The target is the bacterial damage-inducible protein DinB: MSIAQSLLPEFEHEIAGVRRVLERIPVEHLDYRPHPKSMTLGELANHLAVMPGWVAGTLSTTDMDFDDPEIRASMPKPSSTIEGLLKTLDSGKEEAAKALAKASDADFQVIWSGRAGGKVLFSMPRIAVVRGMVLNHAVHHRAQATVYLRMLDVPVPALYGPSADEA

The starting binder is a nanobody: EVQLVESGGGLVQPGGSLRLSCAASGFSFDLYAMSWVRQAPGKGLEWVATISWDGGIIDYVDSVKGRFTISRDNAKKSLYLQMNSLRAEDTAVYYCAKLIPFFKGANKDYRGQGTLVTVSS

A model of the two together, with the target as the first chain:
């Protein structure tokens, strides 16, 4: 079984969970912020929506500088609707699936480096970037989003099993 | 599916001008940043210019600053590159590219077929 063959079902499962959380976003409360140092709900939701596309990006590059002006320009229009959030998520998921279908195990062993202002922040095989910076990162922020939903009295969807609101 | 069709290339003398166009379809054009990239004969891809979804962030490779202007018309789903004061080293196939958020426009699935610009006496 190739790396891509084992990753694809996990990725689709976890993104389906992200999708269920984004469907619940109360768009009238996008400016909600639980703490001055925290993201707003809108920022968090849009952050989650763009993350699936990072699979395709990681597999087609070897590094990036997060302070690069092209990177800053690359962010899509922030969505203020559930429809927009889901379009972004689904587009990135489709891009990821196409990239995974082409990727060899050797492609996953290519070293990928993240920089800021020229300084290397991390350098690791693409498989570690995909698992750490995309998959685990999306689960992390998805968990944060469910807490935001609780704080706003919005029902939390079932993810790895029932929630208090959903079997 | 993403479709990008470049046009406007051709043969031009040094010091001349060309305007490249890119017609986009198959995605929400007004939500995404776009780039022009080029490939000179026998060379790799070179980033030329980038424009954000609303046109608020624009940047160029140093070699074209002051000579090239990137623009977009979201209503027409079109990207443009005005190239002035052309030089022999600008000879290349020029590609329009949709950007994956947080990544440079290197993915060939998100660029068009290209349009050839030849700068020669």
């Amino acid at each position: 079984m190739s790396i891509a063959q084992s990753l694809l079902p996990e990725f689709e499962h976890e993104i389906a969970g992200v999708r269920r959380v984004l469907e619940r976003i109360p768009v009238e409360h996008l400016d909600y912020r639980p703490h001055p140092k925290s993201m707003t709900l809108g920022e968090l939701a849009n952050h989650l929506a763009v993350m699936p596309g990072w699979v395709a990006g990681t597999l087609s590059t070897t590094d990036m500088d997060f302070d690069d002006p092209e990177i800053r320009a690359s962010m899509p229009k922030p969505s203020s609707t559930i429809e927009g959030l889901l379009k972004t998520l689904d587009s990135g998921k489709e891009e990821a699936a196409k990239a995974l279908a082409k990727a060899s195990d050797a492609d996953f062993q290519v070293i990928w480096s993240g920089r800021a202002g020229g300084k290397v922040l991390f350098s690791m095989p693409r498989i570690a970037v995909v698992r750490g910076m995309v998959l685990n990162h999306a689960v992390h922020h998805r968990a944060q989003a469910t807490v935001y939903l609780r704080m706003l009295d919005v029902p939390v969807p079932a993810l790895y099993g029932p929630s208090a609101d959903e079997a | 599916e993403v479709q990008l069709v470049e046009s406007g290339g051709g043969l031009v003398q040094p010091g001349g001008s060309l305007r490249l166009s890119c017609a986009a379809s198959g995605f929400s054009f007004d939500l995404y940043a776009m780039s022009w990239v080029r490939q000179a004969p026998g060379k790799g891809l070179e980033w030329v210019a980038t424009i954000s979804w609303d046109g608020g962030i624009i940047d160029y490779v140093d070699s074209v600053k002051g000579r090239f202007t990137i623009s977009r018309d979201n209503a027409k789903k079109s990207l443009y590159l005005q190239m002035n004061s052309l030089r022999a080293e600008d000879t290349a196939v020029y590609y329009c590219a949709k950007l994956i958020p947080f990544f440079k426009g290197a993915n060939k699935d998100y660029r068009g077929q290209g349009t050839l610009v030849t700068v020669s006496s």

The site centers on a stretch of DinB from D68 to P78, a short helix and its flanking loops. Nearby are the target's hydrophobic V50, W54 and M64, and a helix carrying E95 and K102. All three nanobody CDR loops take part, with CDR3 covering the hydrophobic patch. Numbering runs sequentially along each chain rather than following an antibody scheme, and every mutation is in the nanobody. All structures and binding outcomes here are computer predictions, not measurements.

The first mutant combines Y32->L, T50->Q and F103->R, one in each CDR, and scores far below the start. The starting F103 lies against DinB's W54, G57, T58 and M64, while T50 meets target E70 and A73, and Y32 only grazes the surface. Arginine may put a charge into oily surroundings, but the mutant has no reliable modelled position to confirm this.

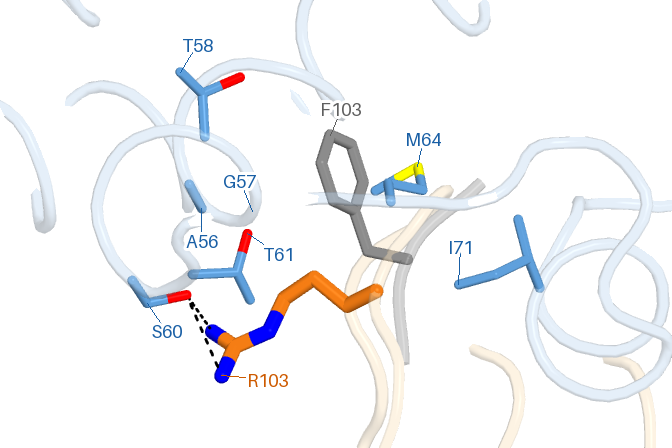
F103->R near target G57, T58 and M64, with the old side chain in gray, the new one in orange and target residues in blue. Dashes in these pictures mark polar contacts in a single prediction; the text goes by what most predictions agree on, which may be fewer bonds.

L31->Y in CDR1 with W53->F in CDR2 comes out behind the start in the prediction. The original leucine rests on DinB's K77, and the tryptophan spans target P76 to P78. A smaller ring might cover that loop less well, though the mutant's placement is uncertain.

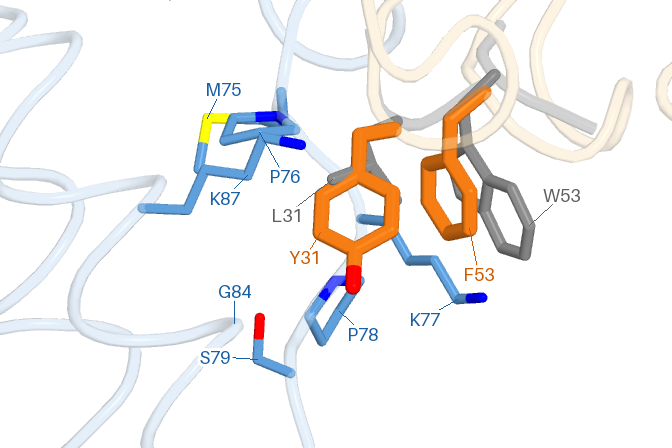
L31->Y and W53->F beside target P76, K77 and P78.

With L31->D and A33->G in CDR1, D59->I in CDR2 and A106->D in CDR3, predicted binding is greatly improved. Isoleucine 59 keeps the contact with DinB's P69 and adds its E70, so removing a negative charge beside that glutamate is a plausible reason. Nanobody D31 retains the backbone hydrogen bond to target K77, G33 gives up packing against target S74, and position 106 has no lasting contact either way. No mutation can be credited alone, and all four become part of the working design.

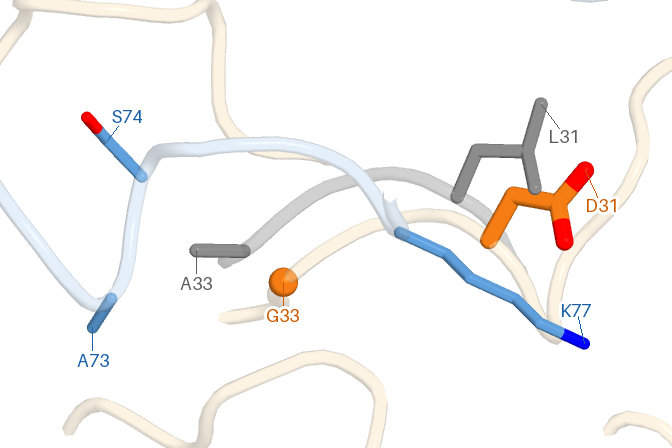
L31->D and A33->G with target A73, S74 and K77.

Adding D31->T and Y32->F in CDR1 and P101->I in CDR3 is predicted to be helpful. Position 32 now reaches DinB's S91 as well as P76, position 101 stays on that same proline, and T31 keeps the backbone bond. Nanobody D30 gains a salt bridge to target K77, while K104 loses one to target E70. These trades point to no single cause. The mutant becomes the working design.

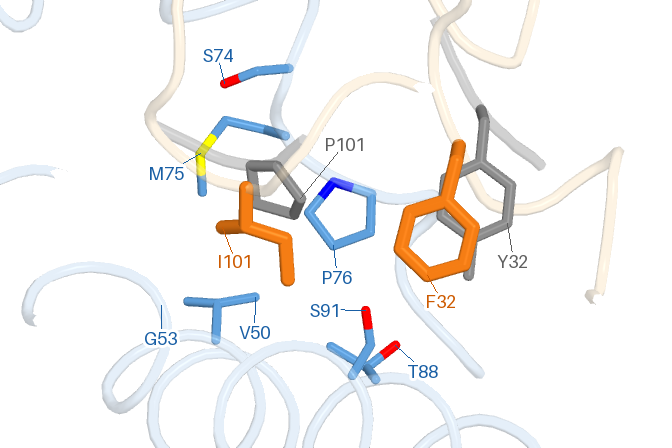
P101->I and Y32->F near target V50, P76 and S91.

I57->L, L99->T, I101->V and F102->Q together sharply reduce predicted binding. In the working design, CDR3's F102 nestles among DinB's G53, W54, M64 and M75. Polar glutamine seems a poor substitute there, but three other contact residues change too, and the model cannot settle on a complex.

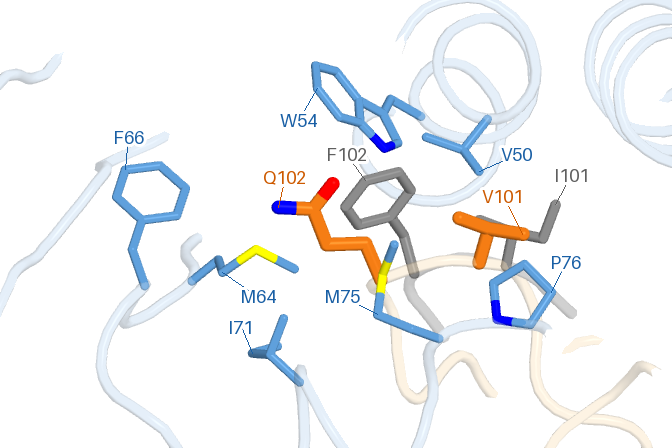
F102->Q and I101->V among target W54, M64, M75 and P76.

The mutant with D30->K, I57->W, L99->H and I100->V falls far behind the working design in the prediction. Nanobody D30 had paired with DinB's K77, which a lysine would be expected to repel. Tryptophan may also crowd the place where CDR2's I57 meets target P69, R72 and A73. Both ideas rest on the old contacts, since the new arrangement is unresolved.

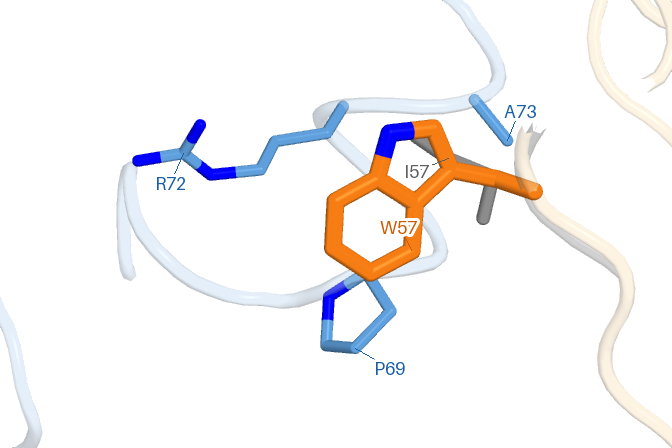
I57->W overlaid on the working design's pose, beside target P69, R72 and A73.

G33->V, L99->Y and I101->Q are predicted to be very harmful as a set. Nanobody G33 and L99 both sit by DinB's A73, where larger side chains may not fit, and glutamine replaces a nonpolar partner for target P76. No dependable structure emerges to separate these effects.

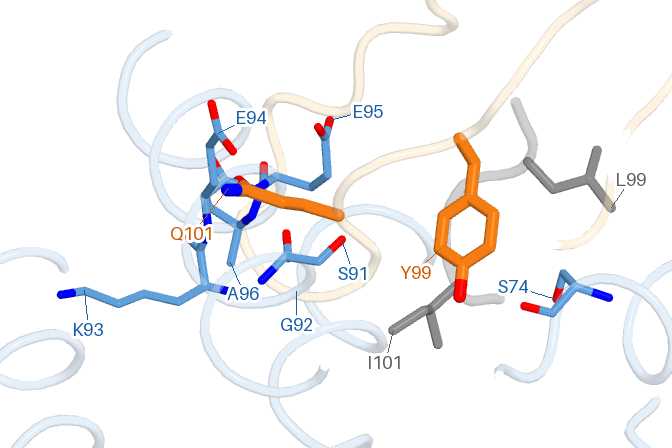
I101->Q and L99->Y overlaid on the working design's pose, with target S74, S91 and E95.

Next come F32->T, I57->A, K98->T and K104->N, which score well below the working design. The first two shrink side chains that cover DinB's P76 and short helix, and the change at CDR3 position 104 removes the charge paired with target D68. Lost packing and attraction are likely explanations, although the mutant cannot be placed with confidence.

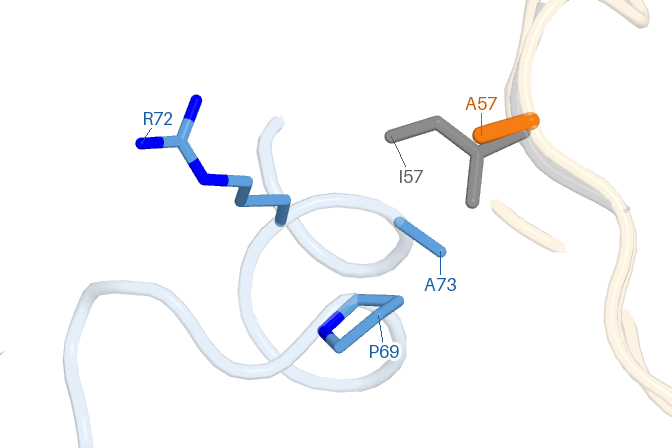
I57->A overlaid on the working design's pose, facing target P69, R72 and A73.

T31->L with F103->G comes out ahead in the prediction. Leucine keeps the backbone bond and adds packing against DinB's K77 and K87. Glycine gives up the ring's contacts with target A56, G57 and S60, but its backbone hydrogen-bonds to target S74. Meanwhile, DinB's E95 gains a salt bridge from nanobody K98 and a hydrogen bond from the backbone of I101. Glycine's flexibility may let CDR3 settle more closely, though the leucine could matter as much. Both are carried into the working design.

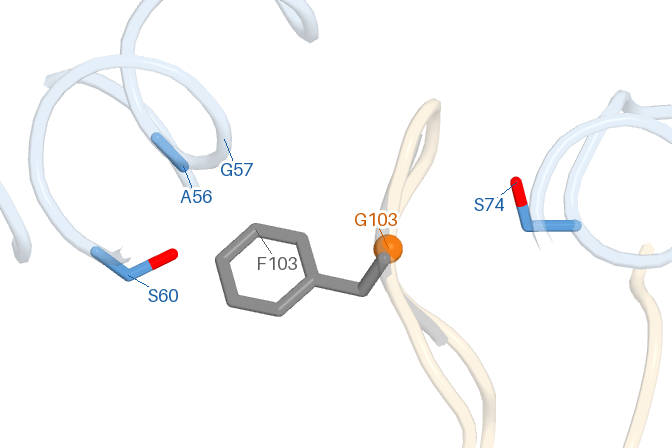
F103->G with target A56, G57, S60 and S74.

Predicted binding drops steeply with the combination I57->V, L99->I, I101->R and G105->N. In the working design, I101 lies between DinB's G53 and P76, probably an awkward place for a long, charged arginine. Even the conservative swaps reshape side chains that touch the target's short helix. The model offers no trustworthy complex to check either idea against.

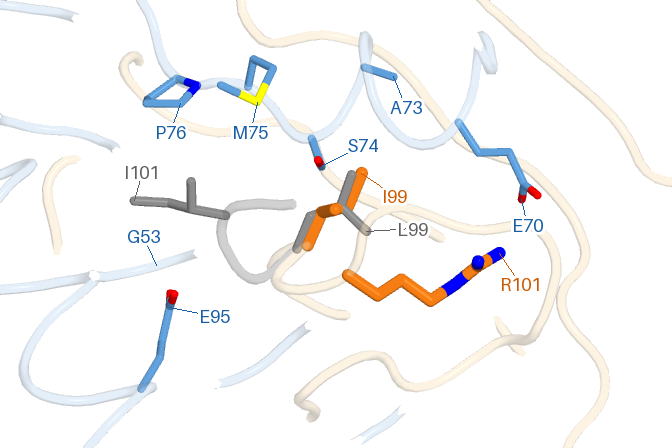
I101->R and L99->I overlaid on the working design's pose, near target G53, S74 and P76.

L31->D, I101->P and F102->G score below the working design. Glycine 102 preserves the backbone bond to DinB's S74 but loses the ring's packing against target V50, W54, M64, F66 and M75. Proline 101, which has no backbone NH, loses the bond to target E95, and D31 no longer reaches target K87. The proline does move onto DinB's V50 and W54, which may soften the loss.

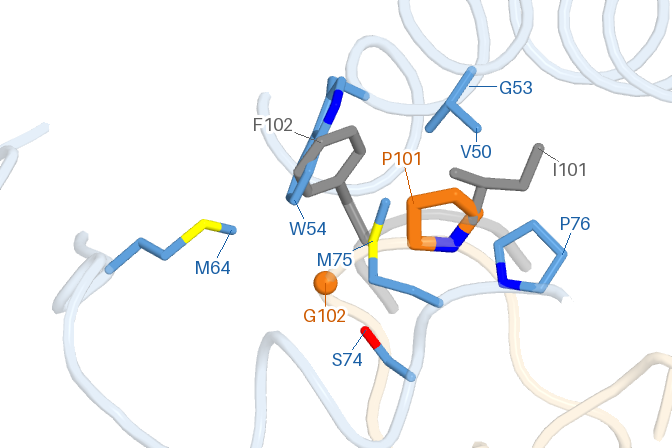
I101->P and F102->G among target V50, G53, W54 and M75.

For L31->Y, I57->F and Y110->K, predicted binding is much reduced. CDR3's Y110 had leaned on DinB's E95 and hydrogen-bonded to the target's K98. Its replacement puts a positive charge near that lysine, a likely source of repulsion, and the salt bridge and backbone bond to target E95 also disappear. Nanobody Y31 trades target K87 for G84, and F57 loses touch with target P69.

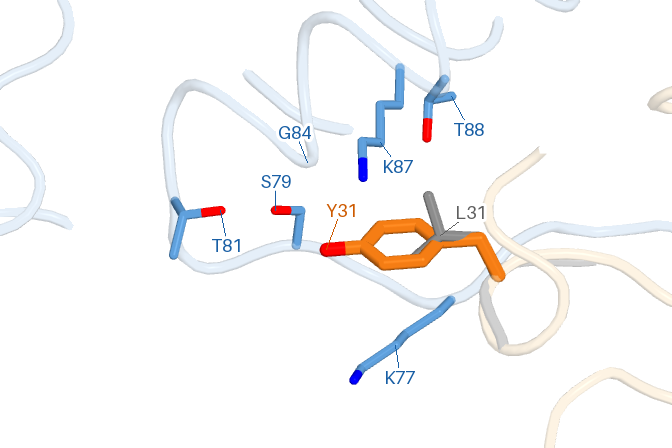
L31->Y beside target K77, G84 and K87.

A mutant confined to CDR3, with L99->V, I101->P and K104->F, lands far behind in the prediction. The working design's K104 forms salt bridges with DinB's D68 and E70, which phenylalanine cannot do, and proline cannot donate the backbone bond to target E95. These losses may explain the result, but the mutant's binding geometry is unclear.

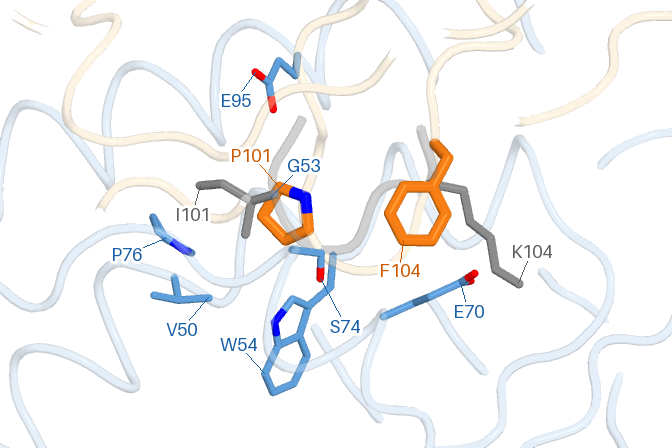
I101->P and K104->F with target G53, E70, P76 and E95.

Combining S28->D in CDR1 with K98->Y and G103->V in CDR3 is predicted to be strongly harmful. The aspartate gains a salt bridge to DinB's K87, but the tyrosine forfeits the one to target E95. Valine loses the backbone bond to target S74 and only brushes its neighbors. Its branched side chain may restrict the loop without supplying the packing that phenylalanine once did.

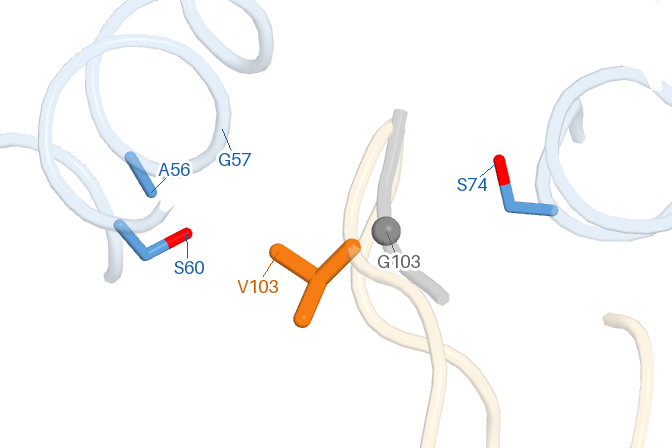
G103->V near target A56, G57, S60 and S74.

D30->L with I101->N scores far below the working design. Leucine still touches DinB's K77 but cannot form a salt bridge. Asparagine stays against target G53 and P76 and hydrogen-bonds to the backbone of target V50, while the bond to E95 is lost. Nanobody K104 also lets go of target D68. The new hydrogen bond apparently fails to repay these losses.

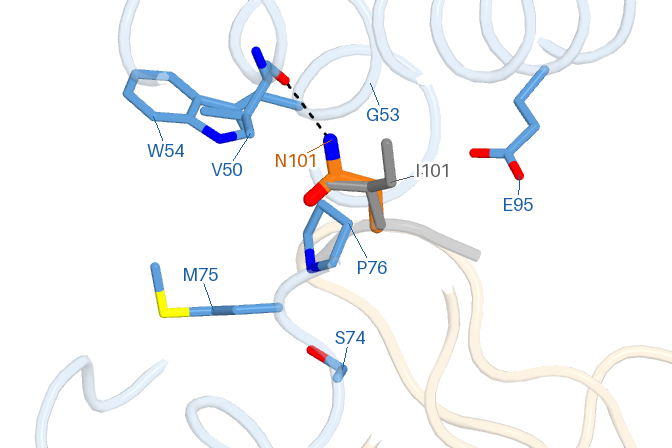
I101->N among target V50, G53, P76 and E95.

The best design overall is the one produced by T31->L and F103->G: EVQLVESGGGLVQPGGSLRLSCAASGFSFDLFGMSWVRQAPGKGLEWVATISWDGGIIIYVDSVKGRFTISRDNAKKSLYLQMNSLRAEDTAVYYCAKLIIFGKGDNKDYRGQGTLVTVSS

It differs from the start by Y32->F, A33->G, D59->I, P101->I, F103->G and A106->D, with position 31 back at leucine. Its predicted binding is far better than the start's, and its interface is modelled with confidence.

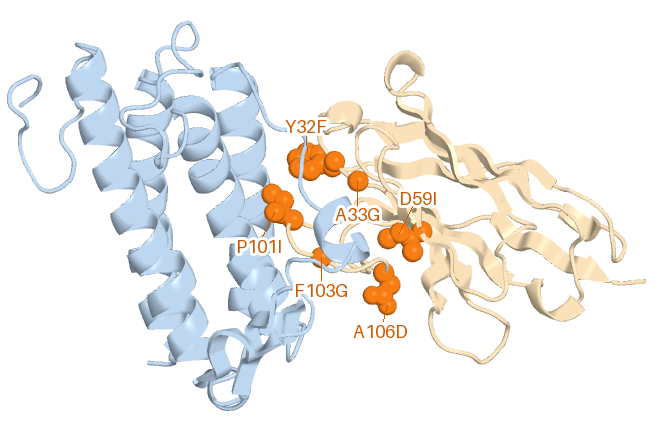
The whole final complex, with DinB in pale blue, the nanobody in pale orange and side chains that differ from the start as orange spheres.

Because every mutant carries several mutations, what DinB wants at any one position remains an inference. The predictions favor a hydrophobic center in CDR3, with F102 on the target's W54 and M75 patch, I101 against its P76 and L99 against its S74. They also favor glycine at nanobody position 103, where the backbone can bond to that serine. Isoleucines at 57 and 59 suit the target's short helix, while L31, F32 and W53 cover the loop that follows. Position 31 accepts several side chains, probably because its hydrogen bond uses the backbone.

Around this center, the predictions favor complementary polar partners: nanobody D30 for target K77, nanobody K98 for target E95, K104 for target D68 and E70, and Y110 for target K98. They argue against breaking those pairs, placing like charges together, putting polar side chains at 101 or 102, removing the ring at 102, or reshaping I57 and L99.